Designing a minibinder for a Nephilidae ML domain protein

The binder covers a patch of strands and loops on an ML domain-containing protein from Nephilidae spiders. The strands present a phenylalanine and neighboring glutamates, while the loops add arginines, prolines and more aromatic rings.

Target sequence: MYFTLVLLAFLFGGVRSSEVHQVHYLSCNEGPDTVTGVAISPCEPVDIEGFSSCIFRRGNRIRVQATVFAPFSASALDTEAITFAGREEFPLPFSGSNPCVENMMPACPMRAGLYYIFTYYIDVPRFYPSGRTTIKFTVRRARNKEKIVGCVKLHVMVR

Starting binder, 65 residues: SPSPEDLEDLMEIMEFILQMAKEVLKMLKEFHGGDEDERKEIKQALKWIQEAMEKLQRKMKELQQ

Predicted starting complex, target first:
Amino acid sequence: MYFTLVLLAFLFGGVRSSEVHQVHYLSCNEGPDTVTGVAISPCEPVDIEGFSSCIFRRGNRIRVQATVFAPFSASALDTEAITFAGREEFPLPFSGSNPCVENMMPACPMRAGLYYIFTYYIDVPRFYPSGRTTIKFTVRRARNKEKIVGCVKLHVMVR
Amino acid sequence: SPSPEDLEDLMEIMEFILQMAKEVLKMLKEFHGGDEDERKEIKQALKWIQEAMEKLQRKMKELQQ
């Protein structure tokens, strides 16, 4: 067992790493704590003040997947994404704003007590400022926005 | 009078606008008029700049009170 794992480590040590990474994510401090993981692909890994994160290259398409424990049942959901300049919020264009229509596994209806994978795509605009930024994704029930399914903040580096 | 955090917000919004404006100027310099995707990207950039400028103006107004 251990020799096999060590040999695999040596073989992969000479090859460029995976483009898919589990990343550090932060609570929004609103709604239930339902997000259990965030994966980003492609990911050029970077450390932002101790947070494992990714470089988002301008002009690239980035896939963001979140694993979420459903806190209630719902037949229609909505996702909002924002970015920050200081404390000011700016809408962040992305695909997947209506998860039930686009990218949610399993499909709607969402049933309380099950795990779901939400997938979003960000086309990083060529005009986006380089540097550190924070993005926030929030999934809500479509007909009652007080009902939050999940919310995360991600620190990323734009280049 | 504005707090240090409020002044930092203003500076970050201004920098956000300035960097986007620099990129738009590059895009316009290279723009040849016929590329639909390039035209759409320029329009998107100008919309983002407009929205950021509106937020900057509102923030400045709030801080002058």

The binder meets this surface with two helices. Helix 1 runs from target R87 toward F127 and P129, and helix 2 returns from target R126 past F90. All structures and binding effects described here are computed, not measured. Each mutant is made from the working design, the best so far, and compared with it.

1. Problem: What follows from the binder changes E5->I in helix 1 and K59->G in helix 2? Solution: Predicted binding is about the same, and neither change is kept. Position 5 only grazes target R87 in either form. G59 removes a positive charge near that arginine, but binder D6 loses its salt bridge to it, and binder D9 and E12 lose hydrogen bonds to the target backbone. These effects may offset each other.

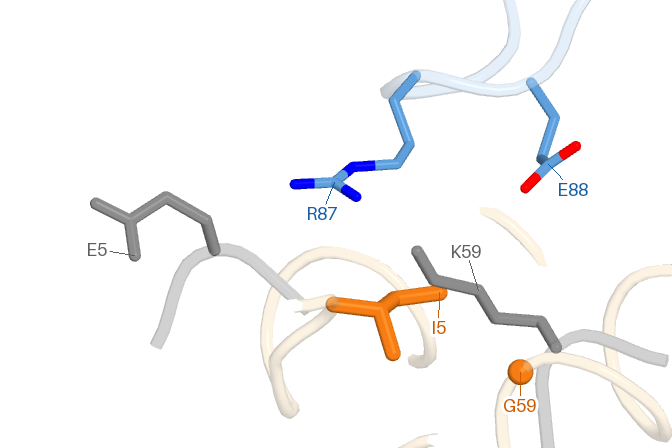
Binder changes E5->I and K59->G, with old side chains in gray, new ones in orange and target R87 and E88 in blue. Throughout, dashed lines are the polar contacts of just the one model drawn; the text follows the consensus of the predictions, so the two can differ.

2. Problem: How does the binder respond to D9->E, which lengthens an acid in helix 1? Solution: Predicted binding is weaker, so D9 stays. Glutamate keeps the packing and salt bridge with target R87, but loses the hydrogen bond to its backbone and comes near the negative target E88. Binder E12 also loses its bond to target G86. The shorter acid probably fits this loop with less repulsion.

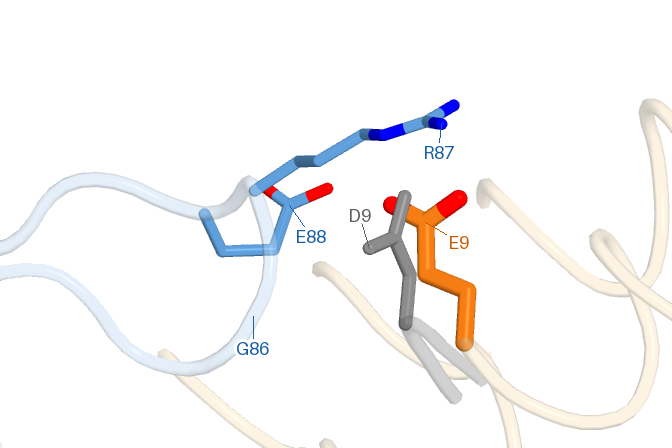
Binder D9->E beside target G86, R87 and E88.

3. Problem: What does A52->I do in binder helix 2? Solution: It weakens predicted binding and is dropped. Alanine and isoleucine both rest against target F90, so the contacts alone do not explain the result. A bulky, branched side chain may be hard to accommodate beside that ring.

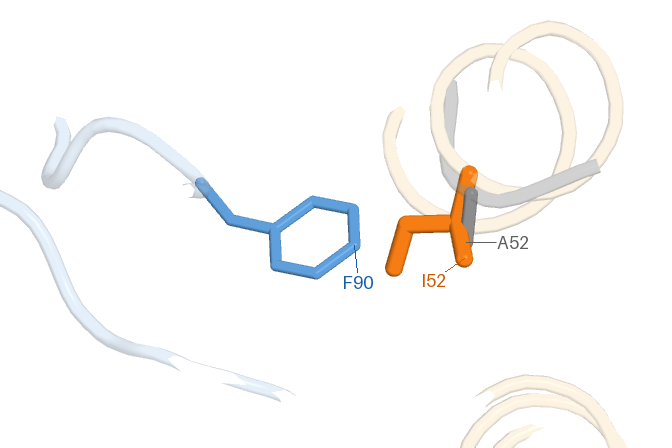
Binder A52->I with target F90.

4. Problem: What is the effect of E12->S in binder helix 1? Solution: Predicted binding is essentially unchanged, and the working design retains E12. Glutamate lies against target G86 and hydrogen-bonds to its backbone, whereas serine only brushes A85 and G86. The lost bond seems to contribute little overall.

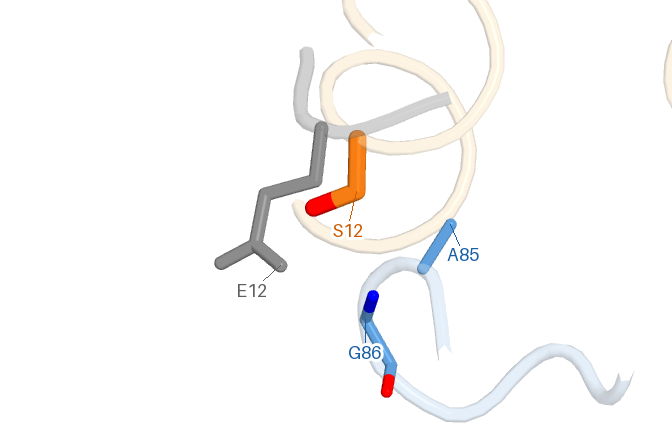
Binder E12->S near target A85 and G86.

5. Problem: How does a mutant with Q19->Y in helix 1 and E41->Y in helix 2 fare? Solution: Predicted binding is much weaker, and both changes are discarded. In the working design, binder Q19 touches target P129, while binder E41 lies against target R126 and F127 and hydrogen-bonds to the R126 backbone. The mutant cannot be placed reliably on the target, so its contacts are unknown and neither tyrosine can be singled out.

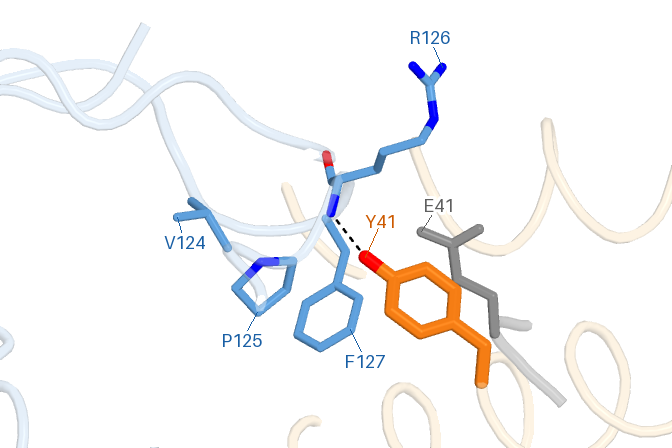
Binder E41->Y with target V124, P125, R126 and F127.

6. Problem: What happens when K55->M removes a charge from binder helix 2? Solution: Predicted binding holds about level, and K55 remains. Lysine contacts target F90 and donates a hydrogen bond to the E89 backbone. Methionine cannot make that bond but lies against target E88 and F90, while binder E41 loses touch with target F127. The new packing may compensate for the losses.

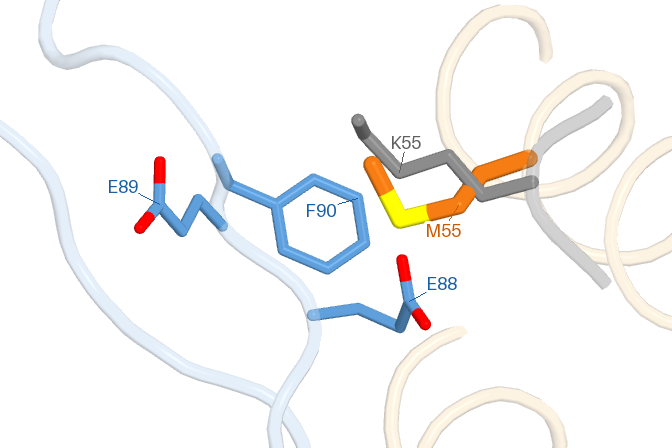
Binder K55->M alongside target E88, E89 and F90.

7. Problem: What comes of combining W48->I and K59->W in binder helix 2? Solution: The pair gives weaker predicted binding and is not kept. Binder W48 spans target T83, P93, F127 and Y128, but isoleucine reaches only F127. The new W59 meets target R87 and E88 and hydrogen-bonds to E88, while binder D9 loses its bond to the R87 backbone. Losing the broad ring at 48 is a plausible cause, though this mutant does not isolate it.

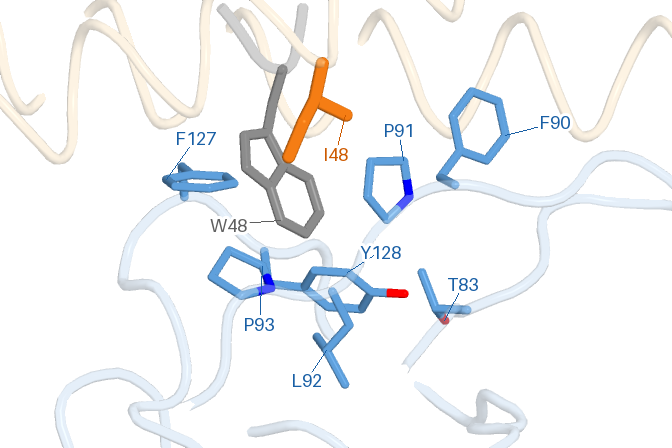
Binder W48->I amid target residues including T83, P93, F127 and Y128.

8. Problem: How does A45->S, which adds a hydroxyl to binder helix 2, affect the design? Solution: Binding is predicted to be weaker, so serine is rejected. Both residues touch target F127, and binder W48 even gains contact with target P91. The contacts offer no clear cause, but the hydroxyl may add unwelcome bulk or polarity beside the F127 ring.

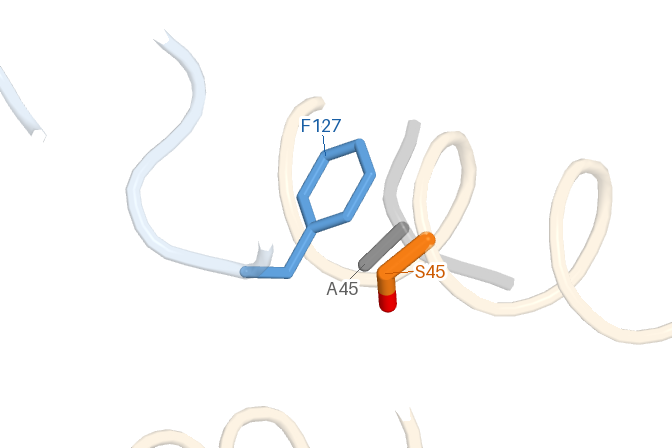
Binder A45->S next to target F127.

9. Problem: What results from the binder changes M27->K in helix 1 and K55->F in helix 2? Solution: Predicted binding is far weaker, and the working design stands. Beforehand, M27 skims target F127, and K55 engages target F90 and the E89 backbone. No dependable arrangement emerges for the mutant complex. The new charge, the rigid new ring or both could be responsible.

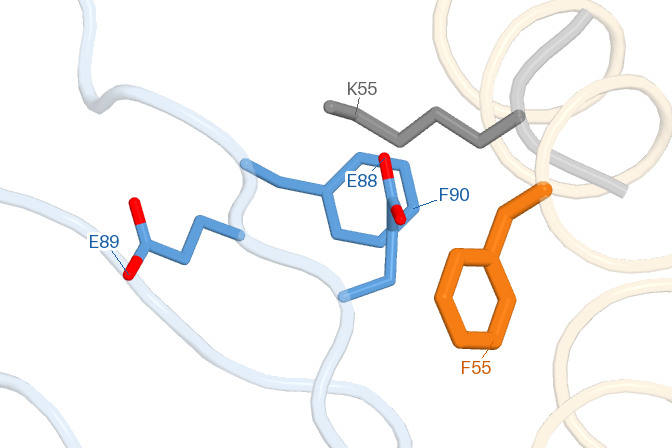
Binder K55->F with target E88, E89 and F90.

10. Problem: What does E23->N, an exchange of acid for amide in binder helix 1, bring? Solution: Predicted binding is stronger, and this mutant becomes the working design. The salt bridge to target R58 disappears, but asparagine keeps the contact with target F127 and hydrogen-bonds to the backbone of F127 and Y128. Binder M27 also settles against F127, and binder W48 against target P91. A short amide that pairs with the loop backbone appears to be worth more here than the charge pair.

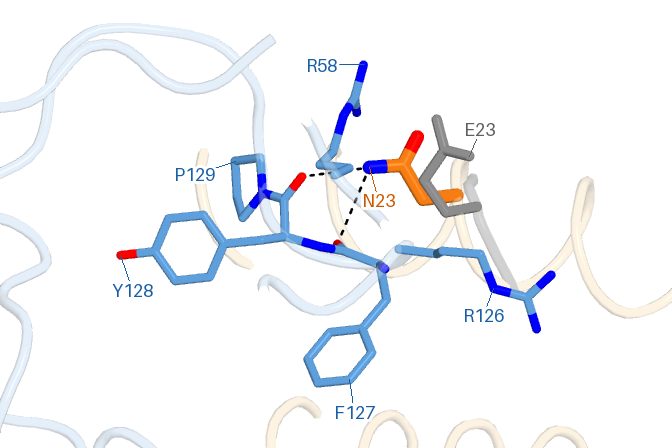
Binder E23->N among target R58, R126, F127, Y128 and P129.

11. Problem: How do E12->A and I13->L act together in binder helix 1? Solution: They strengthen predicted binding, and both are carried forward. Alanine gives up the hydrogen bond to target G86 and scarcely reaches the surface. Leucine keeps isoleucine's contact with target E88 and extends to F90, which binder W48 now touches too. Since shortening position 12 to serine makes little difference, better packing around F90 is the likelier explanation, although neither change is tested alone.

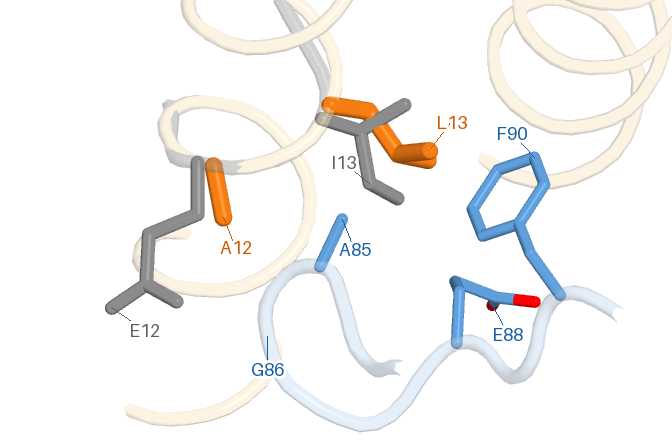
Binder E12->A and I13->L with target A85, G86, E88 and F90.

12. Problem: Where do D9->W in helix 1 and W48->I in helix 2 leave the binder? Solution: Its predicted binding is much weaker, and neither change is adopted. W9 still leans on target R87 but makes no salt bridge or backbone hydrogen bond, and binder D6 loses its salt bridge too. I48 retains target F90 and F127 while giving up T83, P93 and Y128. Gains elsewhere, including a salt bridge from binder K55 to target E88, apparently fall short. The cost cannot be apportioned between the changes.

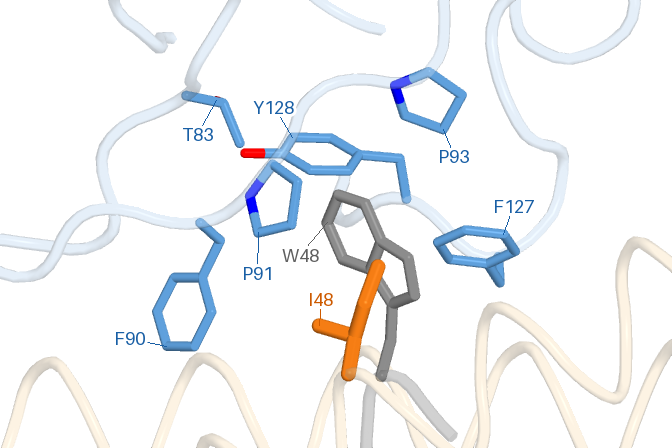
Binder W48->I with target T83, F90, P91, P93, F127 and Y128.

13. Problem: What if N23->Q lengthens the amide in binder helix 1? Solution: Weaker binding is predicted, so N23 stays. Glutamine still touches target F127 but lacks the hydrogen bonds to the F127 and Y128 backbone, and binder M27 slips off F127. The extra methylene probably carries the amide out of bonding position.

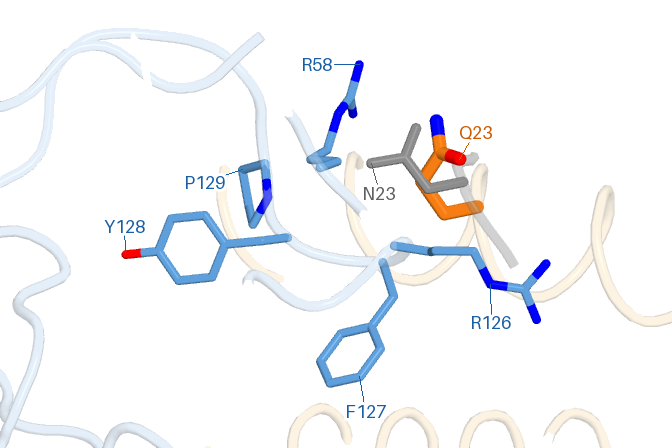
Binder N23->Q near target R58, F127 and Y128.

14. Problem: What does the charge reversal R39->E do in binder helix 2? Solution: It leaves predicted binding much as it was and is not retained. Neither side chain has a lasting contact with the target, which probably explains the indifference.

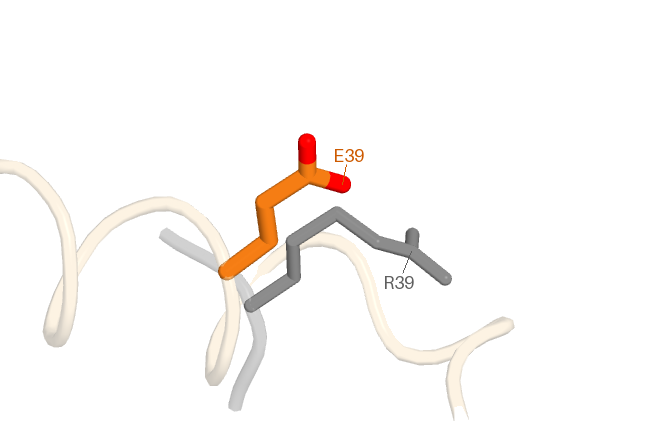
Binder R39->E, with no target residue close enough to be drawn.

15. Problem: How does A52->V in binder helix 2 compare with the working design? Solution: Predicted binding comes out weaker, and alanine is kept. Valine touches target F90 as alanine does, but binder F16 loses its own contact with that ring. Together with the isoleucine result, this suggests that branching close to the backbone disturbs the packing around F90. Both residues also favor helices less than alanine does.

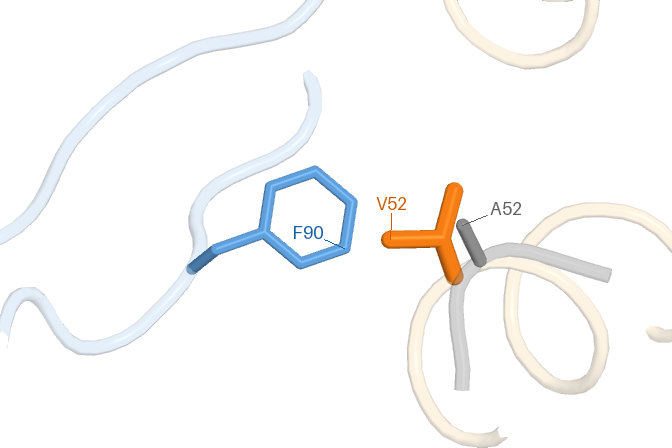
Binder A52->V beside target F90.

16. Problem: What is the outcome of M20->Y in binder helix 1? Solution: Predicted binding is far weaker, so M20 remains. Methionine nestles against target F127 and P129, while the mutant's placement is too uncertain to assign contacts. A flexible nonpolar chain may fit a space that a rigid ring with a hydroxyl cannot.

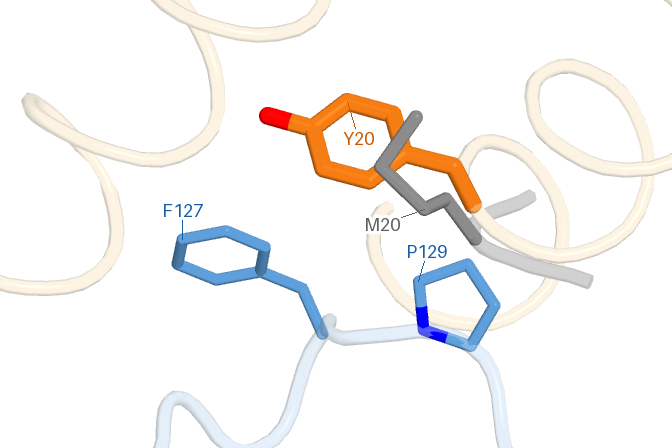
Binder M20->Y with target F127 and P129.

17. Problem: What happens when A45->G removes a methyl group from binder helix 2? Solution: Predicted binding is stronger, and the change joins the working design. Alanine presses on target F127, whereas glycine hardly meets it. Reduced contact does not itself explain a gain. Given the weaker prediction for serine, however, extra room may let F127 settle among the surrounding binder side chains.

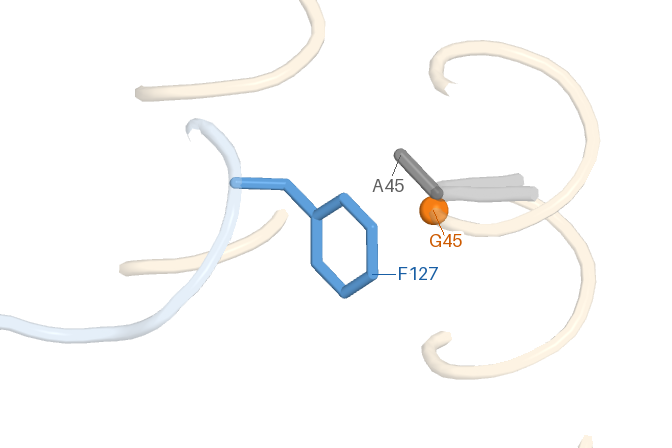
Binder A45->G next to target F127.

This mutant is the best design overall. It carries E12->A, I13->L, E23->N and A45->G, and its predicted binding is much stronger than that of the starting binder, with a confidently modelled interface.

Final binder: SPSPEDLEDLMALMEFILQMAKNVLKMLKEFHGGDEDERKEIKQGLKWIQEAMEKLQRKMKELQQ

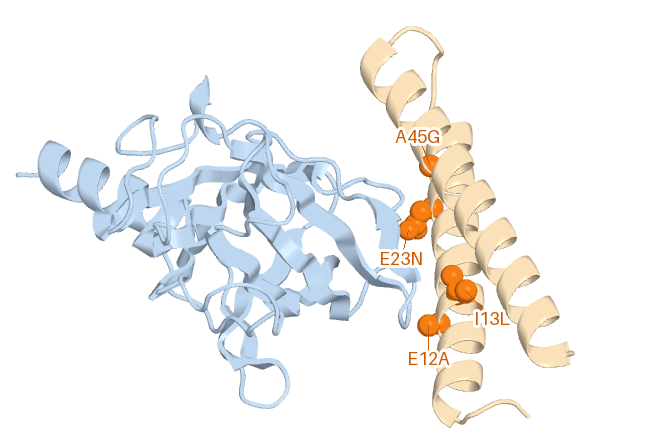
The final complex, with the target in pale blue, the binder in pale orange and side chains that differ from the start as orange spheres.

The predictions favor a binder that fits closely around target F127 and F90. At the F127 loop, they favor asparagine at binder position 23 to bond with the backbone, flexible methionine at 20 and glycine at 45. In the final model, binder Q19 also hydrogen-bonds to target S130, and binder E38 and E41 form salt bridges with target R126, though their separate contributions are untested. Around target F90, the favored arrangement has leucine at binder position 13, a small alanine at 52 and aromatic rings at 16 and 48, both of which also reach target Y128. Support for L13 and W48 comes from paired changes, and for F16 from contacts alone. At target R87, a short acid at binder position 9 is preferred.

Binder positions 12 and 39 appear tolerant, and 55 accepts methionine. The predictions argue against longer side chains at 9 and 23, serine at 45, branched residues at 52 and tyrosine at 20. They also disfavor tyrosines at 19 and 41 together, lysine at 27 with phenylalanine at 55, and both combinations that remove W48.